# Reading an antibody interface on a Spizellomyces glutaredoxin domain

The starting design is an antibody Fv set against a glutaredoxin domain-containing protein from Spizellomyces. All structures and binding effects here come from computation, not experiment.

Target sequence: MAARYTLYHHPTCSKSINALTHLQTRLQPTSFNAVIYTTTPPTAQTLKEVFALLPKTQLPTAVRPDECSEAERAQVQNGSVDDVVDVVMVDIVKRLQRPILVDWIAGKAAVGRPMDQILELLEENKE

Starting design: VH: EVHLVESGGGLVQPGRSLRLSCAASGFTLSAYFMHWVRQAPGKGLEWVSDISPVNGLTGYADSVKGRFTVSRDNAKNSLYLQMNSLRGEDTAIYYCAKGQDSSSDISYPAMDVWGQGTTVTVSS VL: DIQMTQSPILLSASVGDRVTITCRASQSISRYLNWYQQRTNGSPRLLIYAASRLHSGVPSRFSGSGSGTDFTLTINSLQPDDEADYYCQQDVLLPPYTFGAGTRLEIK

Modelled complex:
Amino acid sequence: MAARYTLYHHPTCSKSINALTHLQTRLQPTSFNAVIYTTTPPTAQTLKEVFALLPKTQLPTAVRPDECSEAERAQVQNGSVDDVVDVVMVDIVKRLQRPILVDWIAGKAAVGRPMDQILELLEENKE
Amino acid sequence: EVHLVESGGGLVQPGRSLRLSCAASGFTLSAYFMHWVRQAPGKGLEWVSDISPVNGLTGYADSVKGRFTVSRDNAKNSLYLQMNSLRGEDTAIYYCAKGQDSSSDISYPAMDVWGQGTTVTVSS
Amino acid sequence: DIQMTQSPILLSASVGDRVTITCRASQSISRYLNWYQQRTNGSPRLLIYAASRLHSGVPSRFSGSGSGTDFTLTINSLQPDDEADYYCQQDVLLPPYTFGAGTRLEIK
């Protein structure tokens, strides 16, 4: 709750593992929370808060397209935050893209595809 | 004042072992990334090993993996490099280096304080 | 492992010149790039971190730029004390945190 960063994490995804390991190597344990969304999925309300912090260009990439119908993909591409959350919540375990990093203090989030987006978010707070 | 002093270098035969020490003063060593970096005669810098202040994760260059072990003793505020199965190509000056001060919640590997180095010569 | 390629290997310039040293990473390292100076018989000294951030106590004639794979160290108005070897180093993600092979800067 008090952690500045939250990582939405998938424990067998190599890109998500790389992101988690980077945080574990560089951030104090009290500075971030890793949410394993496959076992402890966030609520729809939490996802709305997270997705609202994504750059508009990244919002559609928060959904895994191969897990969605053609109609659902169109909804994601053209939809609001609420629309994208609705698509993910049909099957959050299969549909949520990972990793996602949230900086609750800066009010920003990033999808780690490419990983540079997460790394850039972390570097913006470097002195 | 922040200071690092390496010791334990010397002349050793191939296949033997040597333990380098790095004494830190003016800061708490365990709060920072700590590194070993070496420089062979007439050559550039080669990163050798580190230890993270956050999770204690160690890293090694491929050329030393399995032979070298980095460790720290927080009570003595010291960093060590155990070097086993030494080879001629391990001949170098070995530097101890401290990672930068934290910014916000993030620790940085960039090396802002360096020791003077200790020389290791591996020769038959 | 991420390879760091520096150029030039050797650079000769005069006091007052503006000099540029480049560093290329074999894959994107974002802004996780450091520059070090090493004078003859000296220990390395941090100049630039995070690609463009000037380390405390380093003269403002030094600057760094770049992101991704291509990076530059610039020295404006070269001084005699700038005769040294210069190294880039990446520190992205997990080790190893590899150095470039170095650039020797000689003053004419």

Residues are numbered sequentially along each chain, not by an antibody convention. Binder residues are marked heavy or light; all others belong to the target.

The Fv sits across two target helices. Heavy CDR-H2 meets the end of one, around Thr25, while CDR-H3 and light CDR-L3 gather around Arg26. Light CDR-L1 lies along the other, from Asp116 to Glu123, and CDR-L2 reaches the tail at Lys126 and Glu127.

## 1. Heavy Val54→Tyr

Heavy Val54, in CDR-H2, rests against Thr25, Arg26 and Leu27. What does an aromatic ring do here?

Prediction: This candidate is predicted to bind worse than the starting design. It yields no reliable pose, so its contacts are unknown, but tyrosine may be too bulky for the end of this helix.

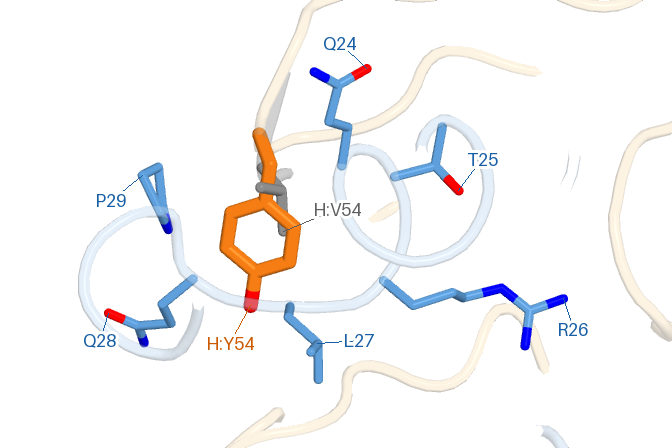
Heavy Val54→Tyr beside target Gln24 through Pro29, with the old side chain gray, the new one orange and target residues blue. These views use one predicted model apiece and draw its polar contacts as dashes; only those that persist from model to model count as bonds in the text.

## 2. Light Ser30→Lys

Light Ser30, in CDR-L1, touches Leu119 and hydrogen-bonds to Glu120. How does a positive charge fare beside this acidic helix?

Prediction: The replacement is computed to be strongly unfavorable, and the complex cannot be modelled with confidence. Lysine could in principle pair with Glu120, but its length may not fit where serine lies close to the helix.

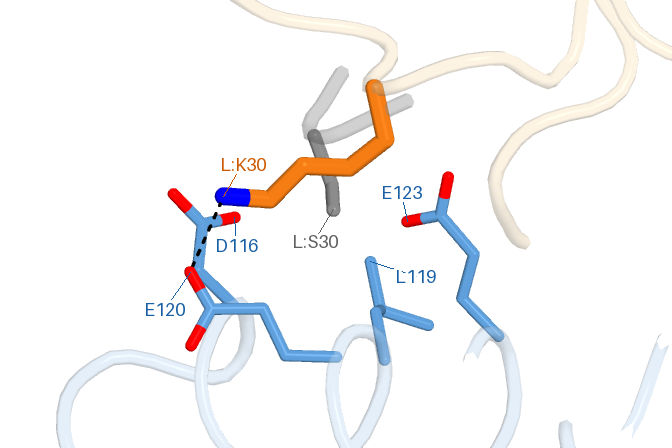
Light Ser30→Lys with target Asp116, Leu119, Glu120 and Glu123.

## 3. Heavy Ser107→Asp

Heavy Ser107, in CDR-H3, forms a backbone-to-backbone hydrogen bond with Arg26. What happens with an acid next to that arginine?

Prediction: Much worse binding is predicted, with no dependable pose. Aspartate is larger than serine and costly to strip of water, either of which could disturb a close backbone pairing.

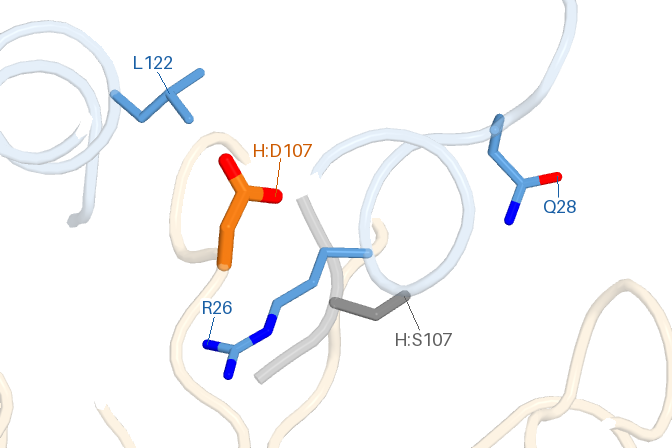
Heavy Ser107→Asp, laid onto the earlier design's pose, with target Arg26, Gln28 and Leu122.

## 4. Light Ala50→Lys

Light Ala50, in CDR-L2, only grazes Glu123 and Lys126. What does a long, basic side chain make of these oppositely charged neighbors?

Prediction: This candidate is predicted to bind better and becomes the best design so far. Light Lys50 lies against Glu123 and forms a salt bridge with it, although heavy Tyr108 loses contact with Lys126. The likely gain is a charge pair across a gap that alanine cannot span.

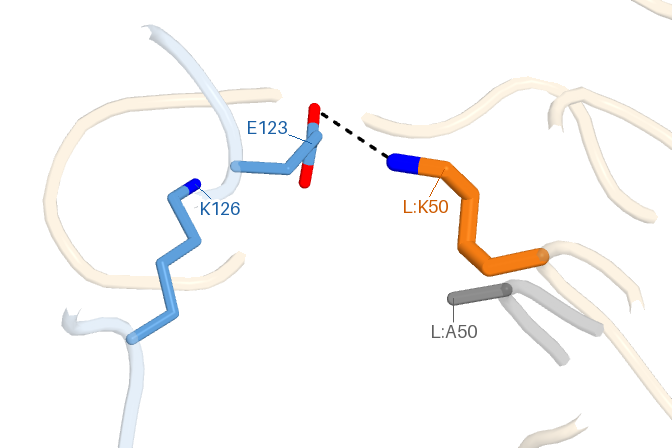
Light Ala50→Lys with target Glu123 and Lys126.

## 5. Heavy Ile106→Leu

In the best design so far, heavy Ile106 of CDR-H3 nestles against Leu27, Leu122 and Lys126. Does it matter where its side chain branches?

Prediction: The replacement is computed to be favorable and is carried forward with light Lys50. Leucine keeps all three partners and adds Arg26, while light Lys50 loses its packing against Glu123 but retains the salt bridge. Branching farther from the backbone probably fits this largely hydrophobic patch better.

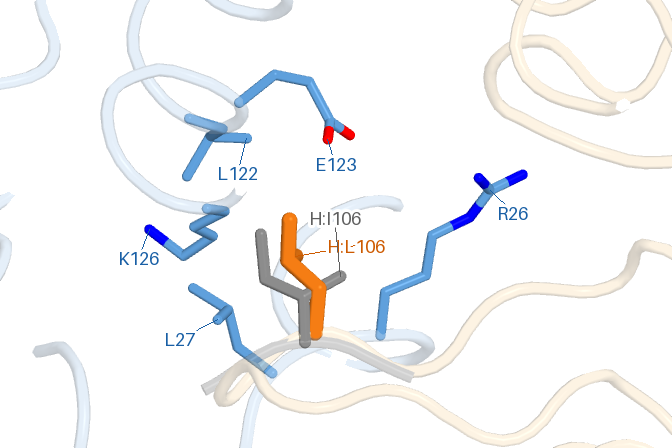
Heavy Ile106→Leu with target Arg26, Leu27, Leu122, Glu123 and Lys126.

## 6. Light Tyr97→Phe

Light Tyr97, in CDR-L3, hydrogen-bonds to Arg26. What follows when its hydroxyl is removed?

Prediction: Better binding is predicted, and this replacement joins the other two in the best design so far. Light Phe97 hardly reaches Arg26, but contacts appear elsewhere: heavy Phe33 with Thr25, light Tyr32 with His22, and light Leu94 with Asn18. Giving up the hydrogen bond may let the surrounding loops settle more closely.

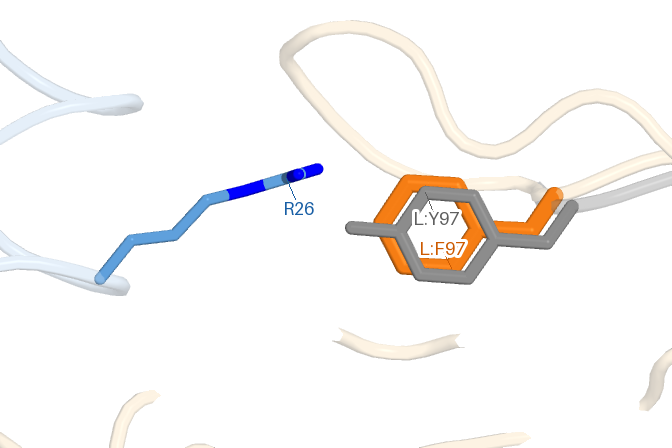
Light Tyr97→Phe with target Arg26.

## 7. Heavy Ser107→Leu

Heavy Ser107 now lies against Arg26 as well as pairing with its backbone. How does a hydrophobic side chain do here?

Prediction: The candidate is predicted to bind far worse than the best design so far. Leucine keeps both interactions, and light Lys50 regains its packing against Glu123. However, heavy Phe33 leaves Thr25, and heavy Asp105 loses its contact with Leu27 and its salt bridge to Lys126. Since aspartate also fares poorly, size is the plausible common cause.

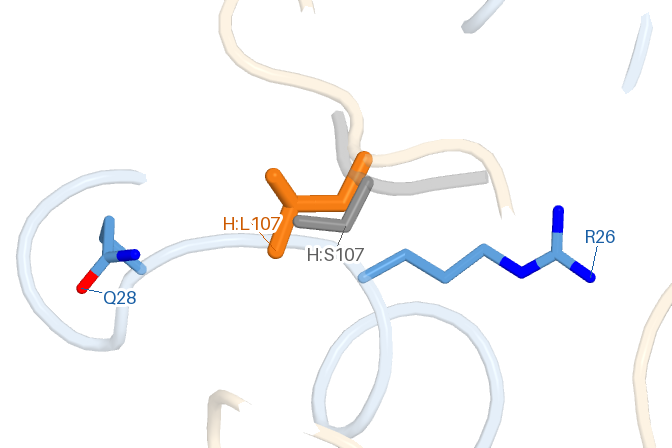
Heavy Ser107→Leu with target Arg26 and Gln28.

## 8. Heavy Val54→Tyr

Heavy Val54 now touches Pro29 in addition to Thr25, Arg26 and Leu27. How does tyrosine fare with three replacements in place?

Prediction: Here it is computed to be strongly unfavorable, again without a trustworthy pose. The same direction in both backgrounds suggests a local shortage of room.

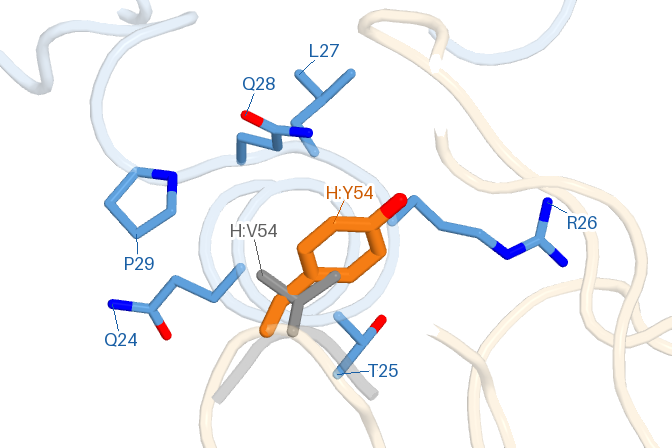
Heavy Val54→Tyr with target Gln24 through Pro29.

## 9. Heavy Ser52→Asn

Heavy Ser52, in CDR-H2, sits against Thr25 and hydrogen-bonds to its backbone. What changes if an amide takes over from the hydroxyl?

Prediction: This candidate is predicted to bind much worse. The hydrogen bond survives, but heavy Asn52, Phe33, Asn55 and Leu57 all lack the earlier packing on Thr25. Elsewhere, heavy Asp105 meets Ser31, and light Ser30 and Tyr32 hydrogen-bond to Asp116 and His22, respectively. The longer side chain probably props open the cluster around Thr25.

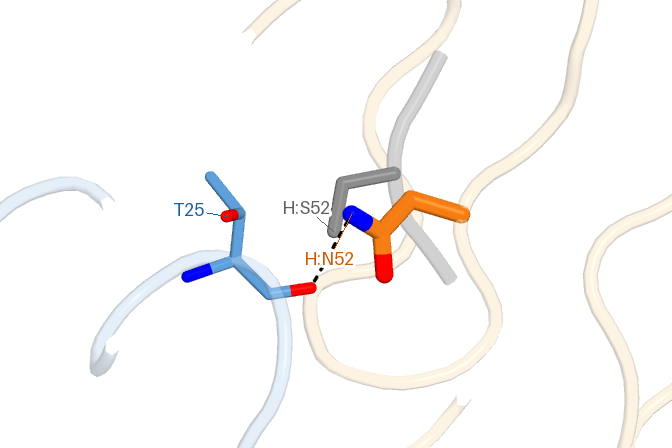
Heavy Ser52→Asn with target Thr25.

## 10. Light Leu93→Gly

Light Leu93, in CDR-L3, covers His22 and Met115, and its backbone hydrogen-bonds to Arg26. What is the effect of keeping only the backbone?

Prediction: The replacement is computed to be highly unfavorable. The bond to Arg26 remains, but the His22 and Met115 contacts vanish. Heavy Phe33, Ser104 and Asp105 also lose contacts, while heavy Tyr108 and light Tyr32 and Lys50 gain some. Leucine likely matters because it spans both helices, and glycine may also loosen the loop.

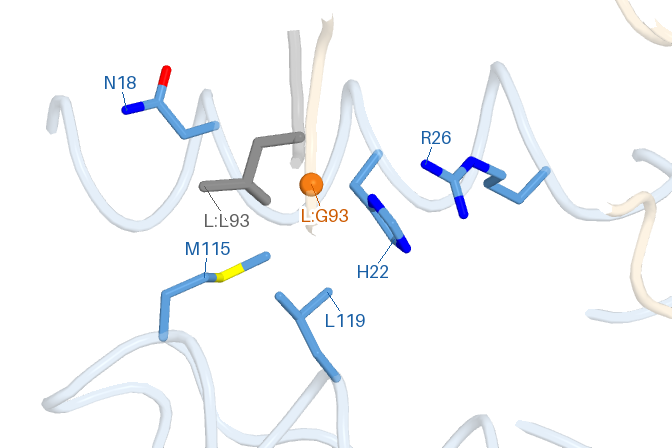
Light Leu93→Gly with target Asn18, His22, Arg26, Met115 and Leu119.

## 11. Heavy Asp105→Phe

Heavy Asp105, in CDR-H3, touches Leu27 and forms a salt bridge with Lys126. How does trading its charge for a ring turn out?

Prediction: Far worse binding is predicted. Phenylalanine rests on Tyr5, Leu27 and Lys126 but cannot form the salt bridge. Heavy Ser104 and Leu106 lose Lys126, and light Leu94 loses Asn18. The charge pair may hold Lys126 against CDR-H3 in a way that a ring cannot.

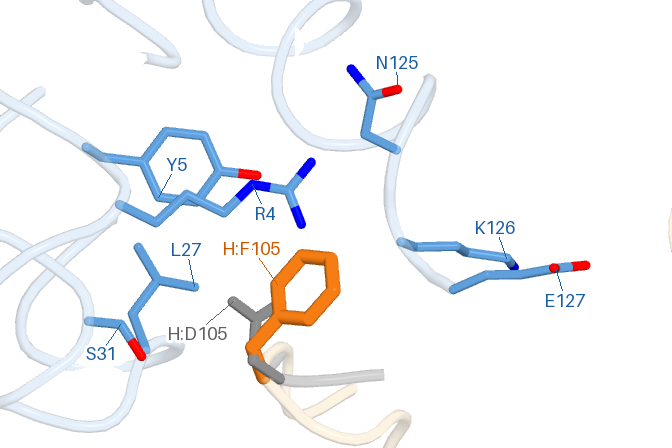
Heavy Asp105→Phe with target Arg4, Tyr5, Leu27, Ser31 and Asn125 through Glu127.

## 12. Heavy Tyr108→Gly

Heavy Tyr108, in CDR-H3, lies against Glu123 and hydrogen-bonds to it. With light Lys50 also holding that glutamate, what does removing the ring do?

Prediction: The candidate is predicted to bind much worse, and its placement is uncertain. Glycine can offer neither the ring's surface nor its hydroxyl, and it may leave CDR-H3 too flexible.

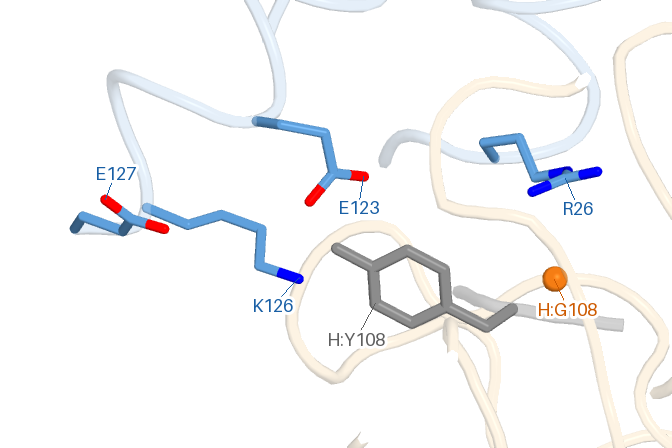
Heavy Tyr108→Gly with target Arg26, Glu123, Lys126 and Glu127.

## 13. Heavy Ser52→Arg

Heavy Ser52 still touches Thr25 and bonds to its backbone. What about a long, flexible hydrogen-bond donor?

Prediction: Arginine is computed to be very unfavorable, and no convincing pose emerges. Together with the asparagine result, this suggests that the site has little room beyond serine.

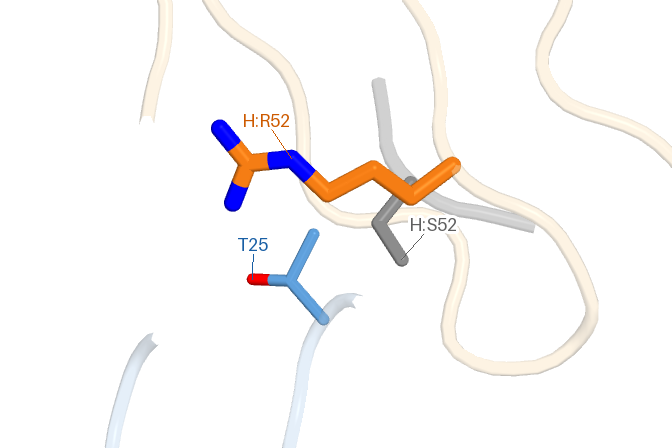
Heavy Ser52→Arg with target Thr25.

## 14. Light Leu94→Tyr

Light Leu94, in CDR-L3, leans on Asn18 and Thr21. How does a ring with a hydroxyl suit these polar residues?

Prediction: This candidate is predicted to bind far worse. Tyrosine keeps both contacts and hydrogen-bonds to Asn18, and the light Leu93 backbone gains a bond to His22. Yet heavy Ser52 and Asn55 stop packing on Thr25, and heavy Asp105 leaves Leu27. The local contacts do not explain the outcome; the ring may shift the Fv at the heavy chain's expense.

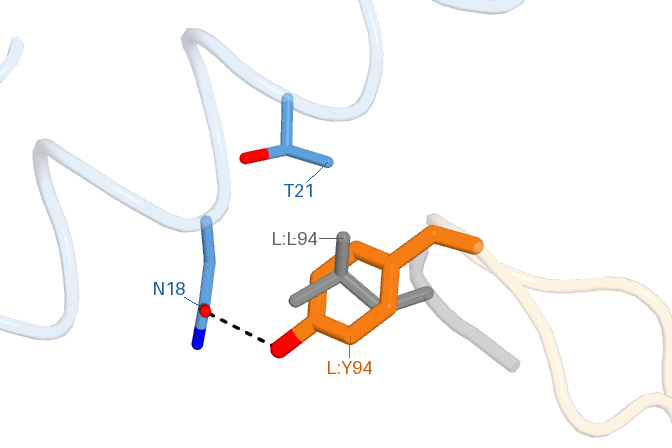
Light Leu94→Tyr with target Asn18 and Thr21.

## What this target wants

The best design overall is candidate 6, which carries light Ala50→Lys / heavy Ile106→Leu / light Tyr97→Phe. It is predicted to bind far better than the start, with moderate confidence in the modelled interface.

Final design: VH: EVHLVESGGGLVQPGRSLRLSCAASGFTLSAYFMHWVRQAPGKGLEWVSDISPVNGLTGYADSVKGRFTVSRDNAKNSLYLQMNSLRGEDTAIYYCAKGQDSSSDLSYPAMDVWGQGTTVTVSS VL: DIQMTQSPILLSASVGDRVTITCRASQSISRYLNWYQQRTNGSPRLLIYKASRLHSGVPSRFSGSGSGTDFTLTINSLQPDDEADYYCQQDVLLPPFTFGAGTRLEIK

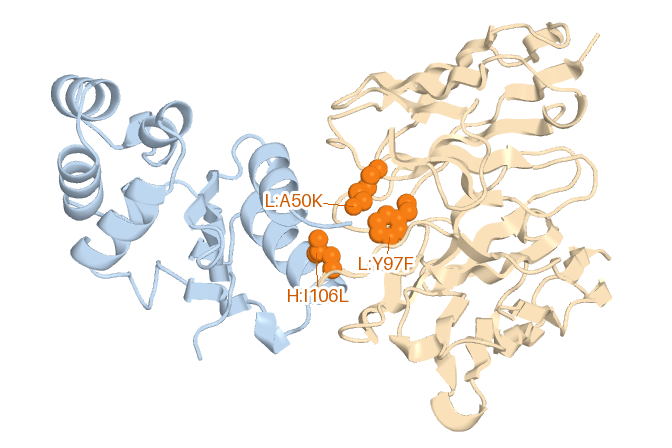
The whole final complex, with the target pale blue, the binder pale orange and side chains that differ from the start as orange spheres.

Around Thr25 and Arg26, the predictions favor a close fit: small serines at heavy 52 and 107, a compact valine at heavy 54, and phenylalanine over tyrosine at light 97. They favor leucine at heavy 106 against Leu27 and Leu122, at light 93 across His22 and Met115, and at light 94 beside Asn18 and Thr21.

Toward the target's C-terminus, they favor well-placed polar partners: lysine at light 50 and tyrosine at heavy 108 for Glu123, and aspartate at heavy 105 for Lys126.

They argue against enlarging heavy 52, 54 or 107, placing lysine at light 30, putting rings at heavy 105 or light 94, and reducing light 93 or heavy 108 to glycine. A nearby opposite charge or an extra hydrogen bond is not enough for better predicted binding, especially when the packing around Thr25 is lost.